# Recognition of a bacterial ribonuclease H by a helical minibinder

The target is a bacterial ribonuclease H, an enzyme that cleaves the RNA strand of RNA–DNA hybrids. The site spans several helices and loops, combining an asparagine-rich polar patch, aromatic side chains and scattered charges.

Target sequence: MIEAFTDGACAGNPGPGGWGVLIIDGEARTEIYGGDSATTNNRMELTAAIEALRATSGPLRLYTDSQYVKNGITAWIKGWKRNGWRTADRKPVKNQDLWVTLDEAIVGRSVDWRWVKGHNGHPENERADALARAGLASIAA

Starting binder, 81 residues: MKAVEEFLKLVEELIKKLNEEEKKEAEKFKKEFEKSVEEYKKKYKKEGKEEDLEFDLMGGGSPNMPDWYEGLNILEELARR

The predicted pose of the binder on its target:
């Protein structure tokens, strides 16, 4: 099972941000990250998940500490899709562009979502955080 | 209202880790969230849309809606130091 550890970081709300992914495939370790000059933390968390899926194929165990991503995947996304990506109050779904992208990236994949507490001492989660901050630093510099 | 309860529990836990000035701002944030929950309860009950309340309040809000999870992210960062 391929494992991906993801995290997002943002210097403001909105502001410069970064995302990071640590991919473990057996003994192979792949690190990817990137930045965005004007974004939010929630958008970077979504982007990290999307990039983890894009960088892998087949079954994936995907770790995130984002309550926003957790609740979107587990509770909201079905309703959004049924409603044509509008709220019940007929307003645009916030971050729809990334949610649609994430939903499409999941199609045909077996994704084992692992909801973790941030900063719980796990080296892989700490590395994903460091990669997100590297992405942020690359833009803020 | 499971997501609302989880959100409030997380905010309360984070507040315990903040300094006094940060606690004051975080308590204000919490009160604003609680007030919005009550406003949504009244609106959605009146319109017969109670099942959509949490969906619209937490995840699918209009462009003018406060981004509660971005506020939570700020609290999490402060608690890290």
């Amino acid at each position: 099972m391929i494992e991906a550890f993801t995290d997002g970081a943002c210097a403001g709300n909105p502001g410069p941000g970064g995302w990071g992914v640590l991919i473990i495939d057996g003994e192979a370790r792949t690190e990817i990250y990137g930045g965005d000059s004007a974004t939010t933390n929630n958008r970077m968390e979504l982007t990290a998940a999307i990039e983890a899926l894009r960088a892998t194929s087949g079954p994936l165990r995907l770790y995130t500490d984002s309550q926003y991503v957790k609740n979107g995947i587990t509770a909201w996304i079905k309703g959004w899709k049924r409603n044509g990506w509008r709220t019940a109050d007929r307003k645009p779904v916030k971050n729809q562009d990334l949610w649609v992208t994430l939903d499409e990236a999941i199609v045909g994949r077996s994704v084992d979502w692992r909801w973790v507490k941030g900063h719980n001492g796990h080296p892989e989660n700490e590395r994903a955080d460091a990669l997100a901050r590297a992405g942020l630093a690359s833009i803020a510099a | 209202m499971k997501a609302v309860e989880e959100f409030l529990k997380l905010v309360e836990e984070l507040i315990k880790k903040l300094n006094e000035e940060e606690k004051k701002e975080a308590e204000k944030f919490k009160k604003e969230f609680e007030k919005s929950v009550e406003e949504y309860k009244k609106k959605y009950k009146k319109e017969g849309k109670e099942e959509d309340l949490e969906f619209d309040l937490m995840g699918g809000g209009s462009p003018n809606m406060p981004d509660w999870y971005e506020g939570l992210n700020i609290l999490e960062e402060l608690a890290r130091r």

Initially, binder helix 3 lies against target Trp76 and the loop bearing Ala88 and Asp89. Helix 4 runs from target Gln67 past Asn41 and Asn42 to His119 and Arg133.

All structures are computed, and each substitution's effect is inferred from a predicted interface rather than measured. Substitutions are always in the binder, and each variant is compared with the parent sequence, the best design up to that point.

## 1. p.Glu77Arg

The substitution p.Glu77Arg leaves predicted binding about the same and is not retained. Binder Glu77 forms a salt bridge with target Arg133, whereas arginine only grazes target Cys10. The bridge from binder Arg80 to target Asp129 also disappears, suggesting that these ion pairs contribute little overall.

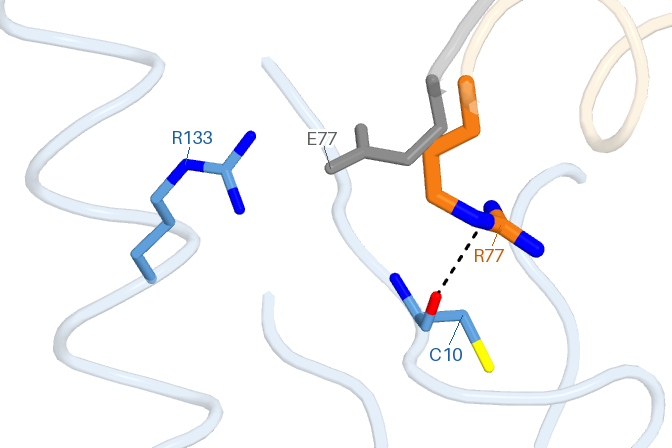
Close-up of p.Glu77Arg, with the old side chain in gray, the new one in orange, and target Cys10 and Arg133 in blue. The close-ups each come from a single predicted structure, whose polar contacts are dashed; the text counts only contacts that most of the models share.

## 2. p.Tyr69His

The p.Tyr69His variant is predicted to bind more weakly and is set aside. Binder Tyr69 rests against target Gln67, Tyr68 and Trp76 and hydrogen-bonds to Asn71. Histidine cannot be placed reliably, perhaps because its shorter side chain cannot provide both the packing and the polar reach.

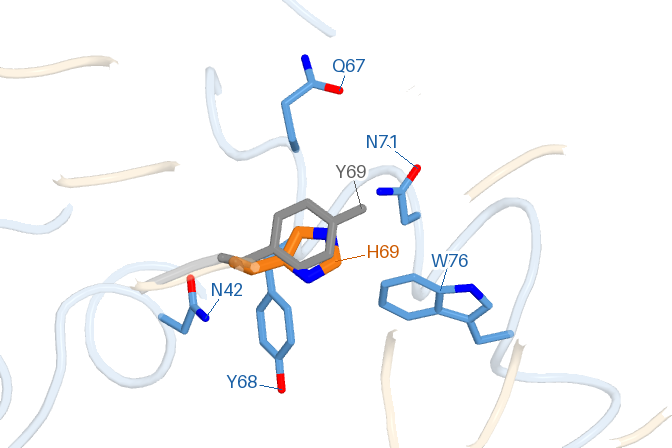
The p.Tyr69His substitution with target Asn42, Gln67, Tyr68, Asn71 and Trp76.

## 3. p.Asp67Glu/p.Glu70Thr

Together, p.Asp67Glu/p.Glu70Thr are expected to reduce affinity greatly, so the parent sequence stands. Binder Asp67 hydrogen-bonds to target Asn42 and pairs with Lys94. Binder Glu70 hydrogen-bonds to target Thr40 and Asn42 and to the backbone of Asn41 and Asn42.

Neither replacement has a well-defined position in the model. Lengthening one side chain while shortening and neutralizing the other probably disrupts this network, although their effects cannot be separated.

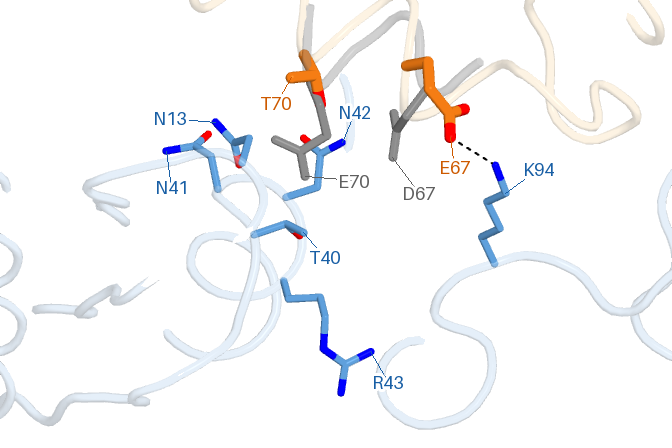
The p.Asp67Glu/p.Glu70Thr pair with target Asn13, Thr40, Asn41, Asn42, Arg43 and Lys94.

## 4. p.Asn73Gln

Predicted binding is weaker with p.Asn73Gln, which is dropped. Binder Asn73 hydrogen-bonds to target Asn41 and Asn42, while the placement of glutamine is uncertain. Both carry an amide, so the extra methylene may make the side chain too long for this spot.

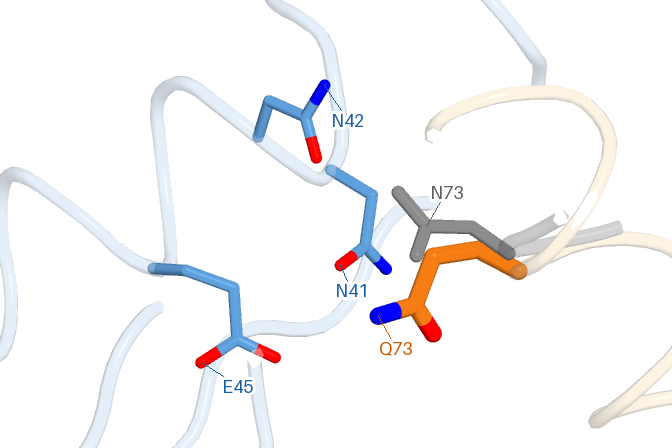
The p.Asn73Gln substitution beside target Asn41, Asn42 and Glu45.

## 5. p.Asp52Tyr

The substitution p.Asp52Tyr is predicted to strengthen binding greatly and enters the parent sequence. In helix 3, binder Asp52 contacts only target Ala88, whereas tyrosine lies across Asn83, Thr87 and Ala88. The broad ring plausibly covers this surface better than a small carboxylate.

Other contacts also appear: binder Tyr44 meets target Ala88, binder Lys49 forms a salt bridge with target Asp89, and binder Glu54 hydrogen-bonds to target Trp76.

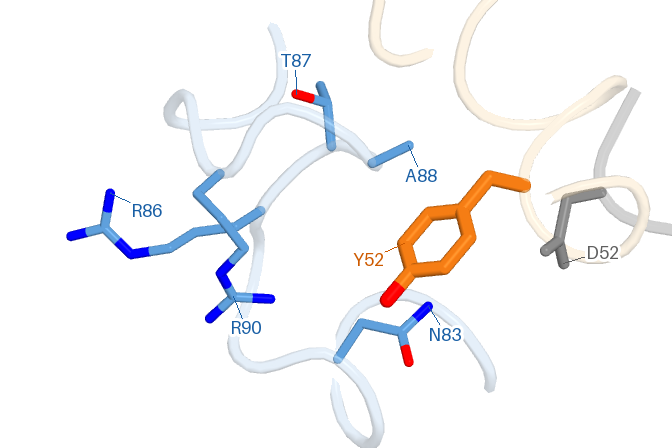
The p.Asp52Tyr substitution with target Asn83, Arg86, Thr87, Ala88 and Arg90.

## 6. p.Ser36His/p.Trp68Phe

The double variant p.Ser36His/p.Trp68Phe is predicted to bind more weakly and is not kept. Neither position, in helices 2 and 4 respectively, touches the target consistently before or after the change. The contacts therefore do not explain the result.

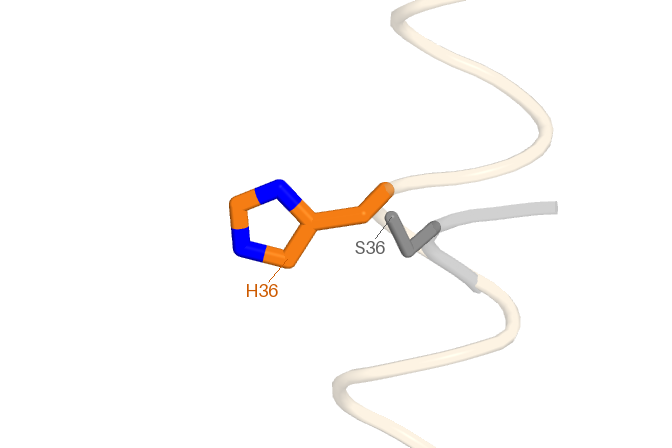
Close-up of p.Ser36His, with no target residue near enough to draw.

## 7. p.Glu34Lys

With p.Glu34Lys, predicted affinity is essentially unchanged, and the parent sequence stays as it is. Neither side chain makes a lasting target contact from this helix 2 position, which may be why the charge reversal is tolerated.

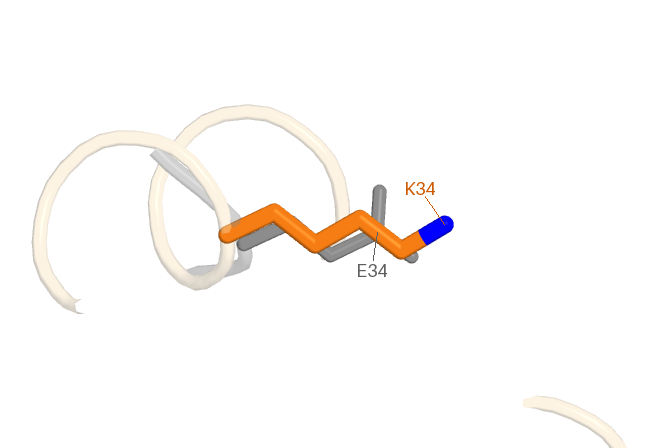
Close-up of p.Glu34Lys, too far from the target for any of its residues to appear.

## 8. p.Asp56Leu

Introducing p.Asp56Leu is expected to reduce affinity sharply, so aspartate stays. Binder Asp56 sits against target Thr87 and hydrogen-bonds to the backbone of Ala88. Leucine, whose modelled position is unreliable, has no side-chain group that can make this bond, so the loop probably loses an anchor.

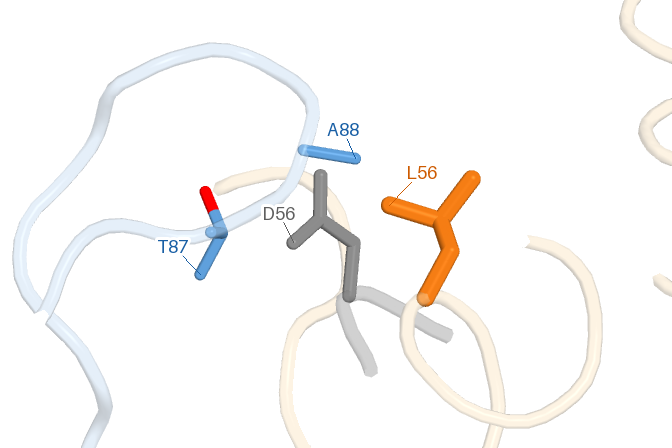
The p.Asp56Leu substitution beside target Thr87 and Ala88.

## 9. p.Glu54Tyr/p.Arg80Ser

Predicted binding is much weaker for p.Glu54Tyr/p.Arg80Ser, and neither substitution is carried forward. Tyrosine touches target Ala75 and Trp76 but lacks the glutamate's hydrogen bond to Trp76. Serine likewise stays against target His119 without the arginine's hydrogen bond. The bridge from binder Lys49 to target Asp89 is also lost. Packing seems not to compensate for these polar contacts, though either substitution could dominate.

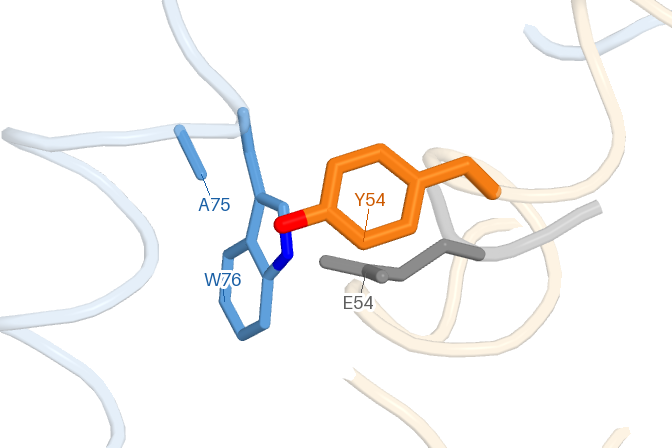
The p.Glu54Tyr substitution with target Ala75 and Trp76.

## 10. p.Tyr44Arg

The substitution p.Tyr44Arg is predicted to weaken binding and is discarded. Arginine preserves the tyrosine's contact with target Ala88 and adds a salt bridge to target Asp89. However, binder Lys49 loses its own bridge to that aspartate, binder Glu47 brings a negative charge near it, and binder Glu54 no longer lies against target Trp76. These rearrangements may outweigh the new ion pair.

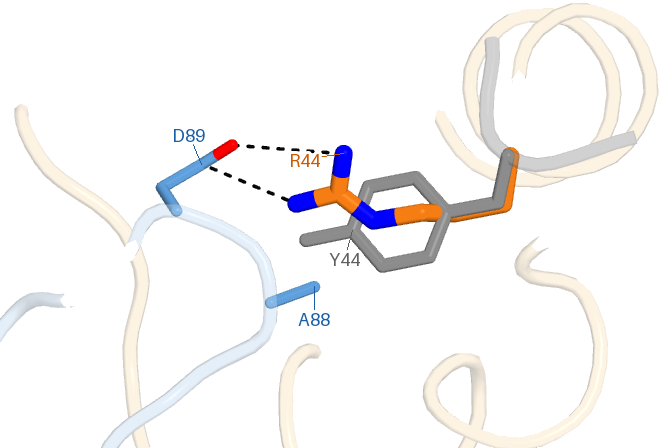
The p.Tyr44Arg substitution near target Ala88 and Asp89.

## 11. p.Gly61Leu

A binder carrying p.Gly61Leu is predicted to bind more weakly, so glycine remains. Binder Gly61, in a loop, only brushes target Thr87. Leucine reaches target Lys94, but packing between binder Glu54 and target Trp76 is lost. The loop may depend on glycine's small size or backbone freedom.

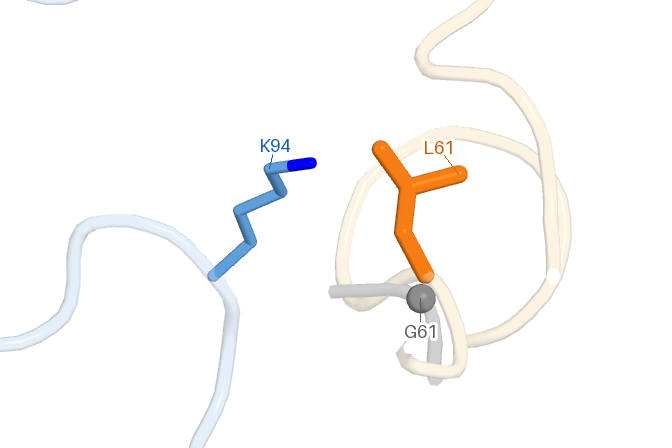
The p.Gly61Leu substitution with target Lys94.

## 12. p.Glu70Gln

The substitution p.Glu70Gln is expected to reduce affinity and is not adopted. Glutamine still touches target Asn13 but loses the glutamate's hydrogen bonds to Thr40, Asn41 and Asn42. Binder Asp67 also loses its bridge to target Lys94, binder Asn73 its bond to target Asn42, and binder Glu54 its packing with target Trp76. Since glutamine is nearly the same shape as glutamate, the charged, hydrogen-bond-accepting carboxylate appears to be what matters.

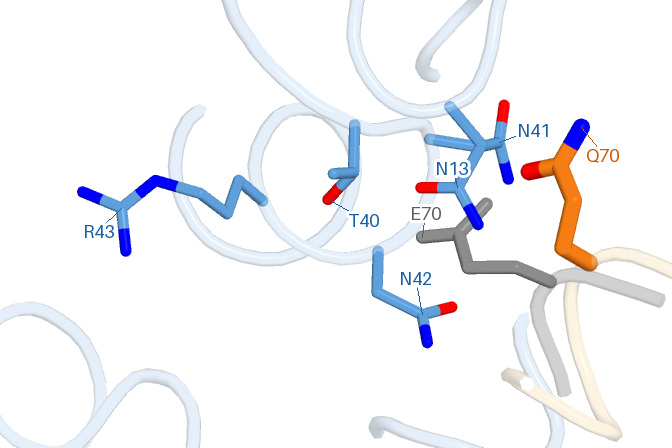
The p.Glu70Gln substitution among target Asn13, Thr40, Asn41, Asn42 and Arg43.

## 13. p.Lys49Arg

Predicted binding is weaker with p.Lys49Arg, and the parent sequence keeps lysine. Arginine maintains the salt bridge to target Asp89 and adds contact with Ala88, so the contacts offer no clear reason for the decline.

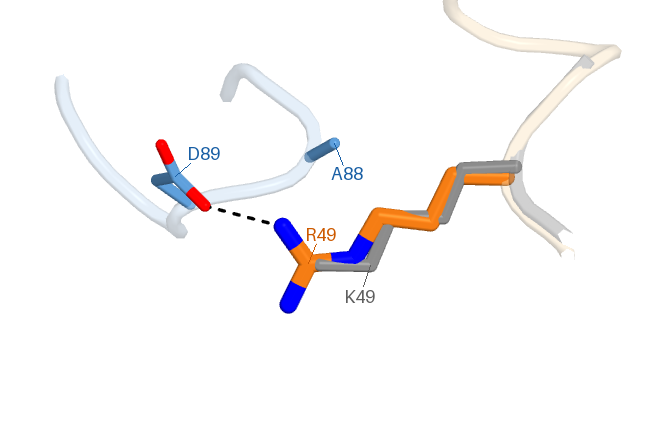
The p.Lys49Arg substitution beside target Ala88 and Asp89.

## 14. p.Tyr44Ser

The p.Tyr44Ser variant is predicted to bind more weakly and is set aside. Serine gives up the tyrosine's contact with target Ala88, and binder Lys49 trades its bridge to target Asp89 for a hydrogen bond to the Ala88 backbone. As in variant 10, binder Glu47 approaches target Asp89 and binder Glu54 loses packing against target Trp76. Both results suggest that the aromatic ring helps seat this region.

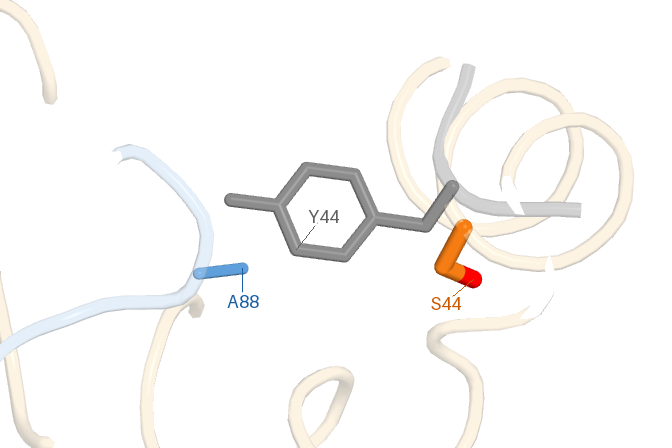
The p.Tyr44Ser substitution with target Ala88.

## 15. p.Phe55Ala/p.Asn73Val

The combination p.Phe55Ala/p.Asn73Val is expected to enhance affinity, and both substitutions join the parent sequence. Binder Phe55 contacts target Trp76, Gly79 and Trp80, while alanine touches only Trp76. Valine keeps the asparagine's contact with target Asn41 without its hydrogen bond to Asn42.

Elsewhere, binder Glu6 gains a hydrogen bond to target Asn71. Binder Glu47 nears target Asp89 as binder Lys49 loses its bridge there, and binder Tyr52 leaves target Thr87. Less bulk at position 55 may let the binder settle differently, or compact valine may suit position 73, but neither is tested alone.

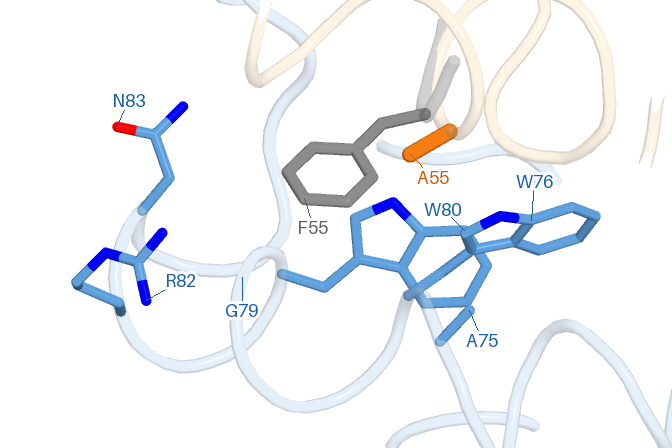
The p.Phe55Ala substitution with target Ala75, Trp76, Gly79, Trp80, Arg82 and Asn83.

## 16. p.Tyr52Leu/p.Glu70Ser

The pair p.Tyr52Leu/p.Glu70Ser is predicted to weaken binding greatly and is dropped. Leucine retains the tyrosine's contact with target Ala88 but not Asn83. Serine touches only target Asn13, forfeiting the glutamate's hydrogen bonds. Binder Asp67 loses its bridge to target Lys94, and binder Glu54 its packing with target Trp76. Variants 5 and 12 suggest that both positions could contribute.

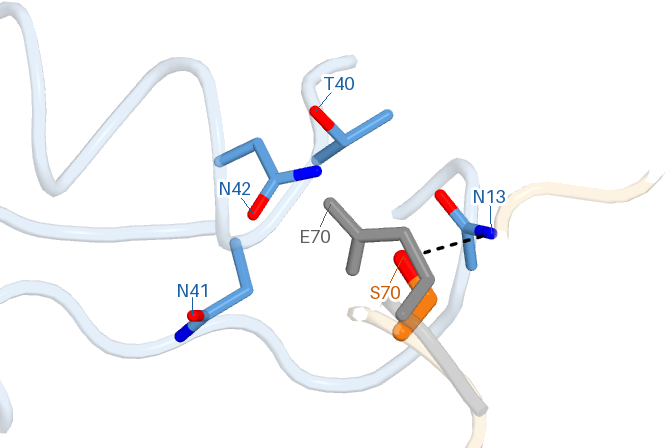
The p.Glu70Ser substitution with target Asn13, Thr40, Asn41 and Asn42.

## 17. p.Lys43Leu

With p.Lys43Leu, predicted binding is weaker, so lysine is retained. Binder Lys43 forms a salt bridge with target Asp89, whereas leucine has no consistent partner. Contacts from binder Tyr44 to target Ala88 and from binder Tyr52 to target Asn83 also vanish. Although binder Glu47 no longer sits near the like charge of target Asp89, that relief apparently does not offset the losses.

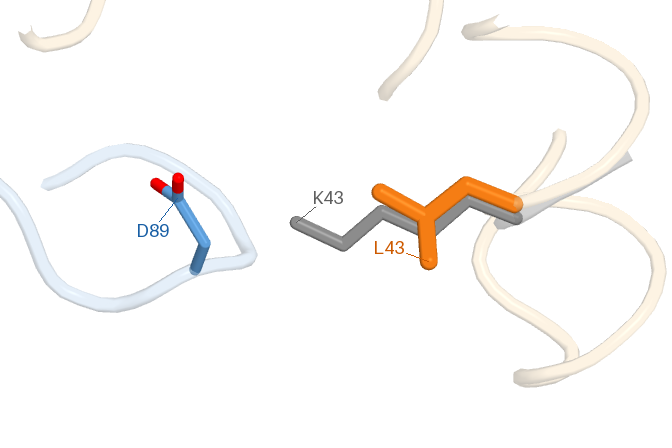
The p.Lys43Leu substitution with target Asp89.

## 18. p.Leu10Ser

The p.Leu10Ser variant is predicted to bind more tightly and becomes the parent sequence. In helix 1, binder Leu10 merely rests against target Gln67, while serine hydrogen-bonds to it. Binder Lys49 also gains contact with target Ala88, and binder Glu77 pairs with target Arg133. A small hydroxyl group plausibly complements the glutamine amide better than a hydrocarbon does.

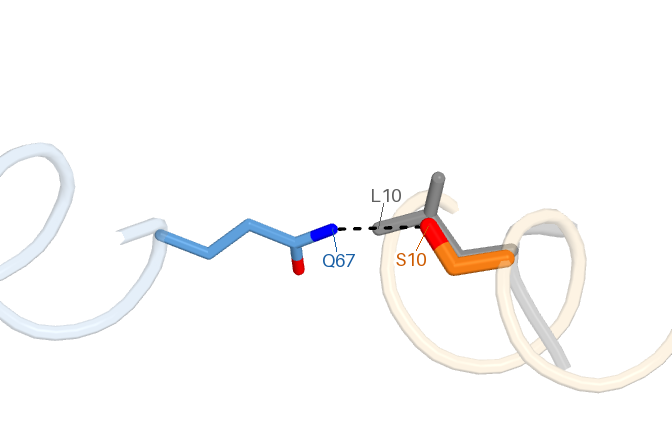
The p.Leu10Ser substitution beside target Gln67.

## The resulting design and the target's preferences

The best design overall carries p.Leu10Ser/p.Asp52Tyr/p.Phe55Ala/p.Asn73Val. It is predicted to bind far more tightly than the starting binder, and its interface is modelled with confidence.

Final sequence: MKAVEEFLKSVEELIKKLNEEEKKEAEKFKKEFEKSVEEYKKKYKKEGKEEYLEADLMGGGSPNMPDWYEGLVILEELARR

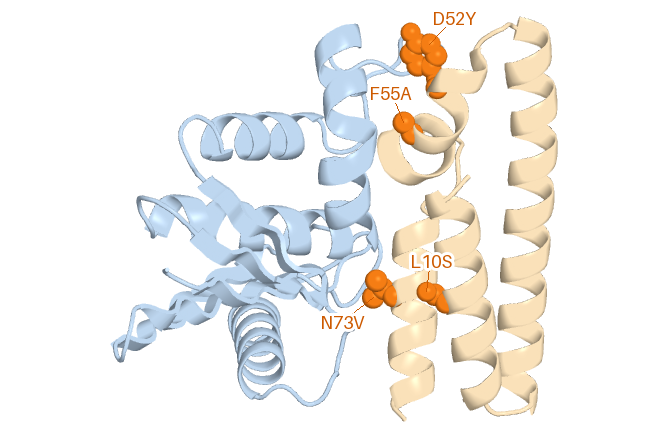
The whole final complex, with the target in pale blue, the binder in pale orange, and side chains that differ from the start as orange spheres.

Around target residues 83–89, the predictions favor aromatic packing supported by polar anchors. The binder supplies tyrosines at 44 and 52, Asp56 to hydrogen-bond to the loop backbone, and lysines at 43 and 49 to pair with target Asp89.

At target residues 40–42, they favor a carboxylate at binder position 70, with a compact side chain at 73 and, less certainly, Asp67 alongside. Near target Gln67 and Trp76, they favor a small hydroxyl at binder position 10 and tyrosine at 69. Binder Ala55 and Val73 are supported only as a pair, as are the hydrogen-bonding Glu54 and Arg80.

The predictions tolerate charge reversal at binder positions 34 and 77. They argue against removing the carboxylates at 56 and 70, putting a bulky residue at 61, or assuming that a similar side chain will serve equally well, as with arginine at 49 or glutamine at 70 or 73.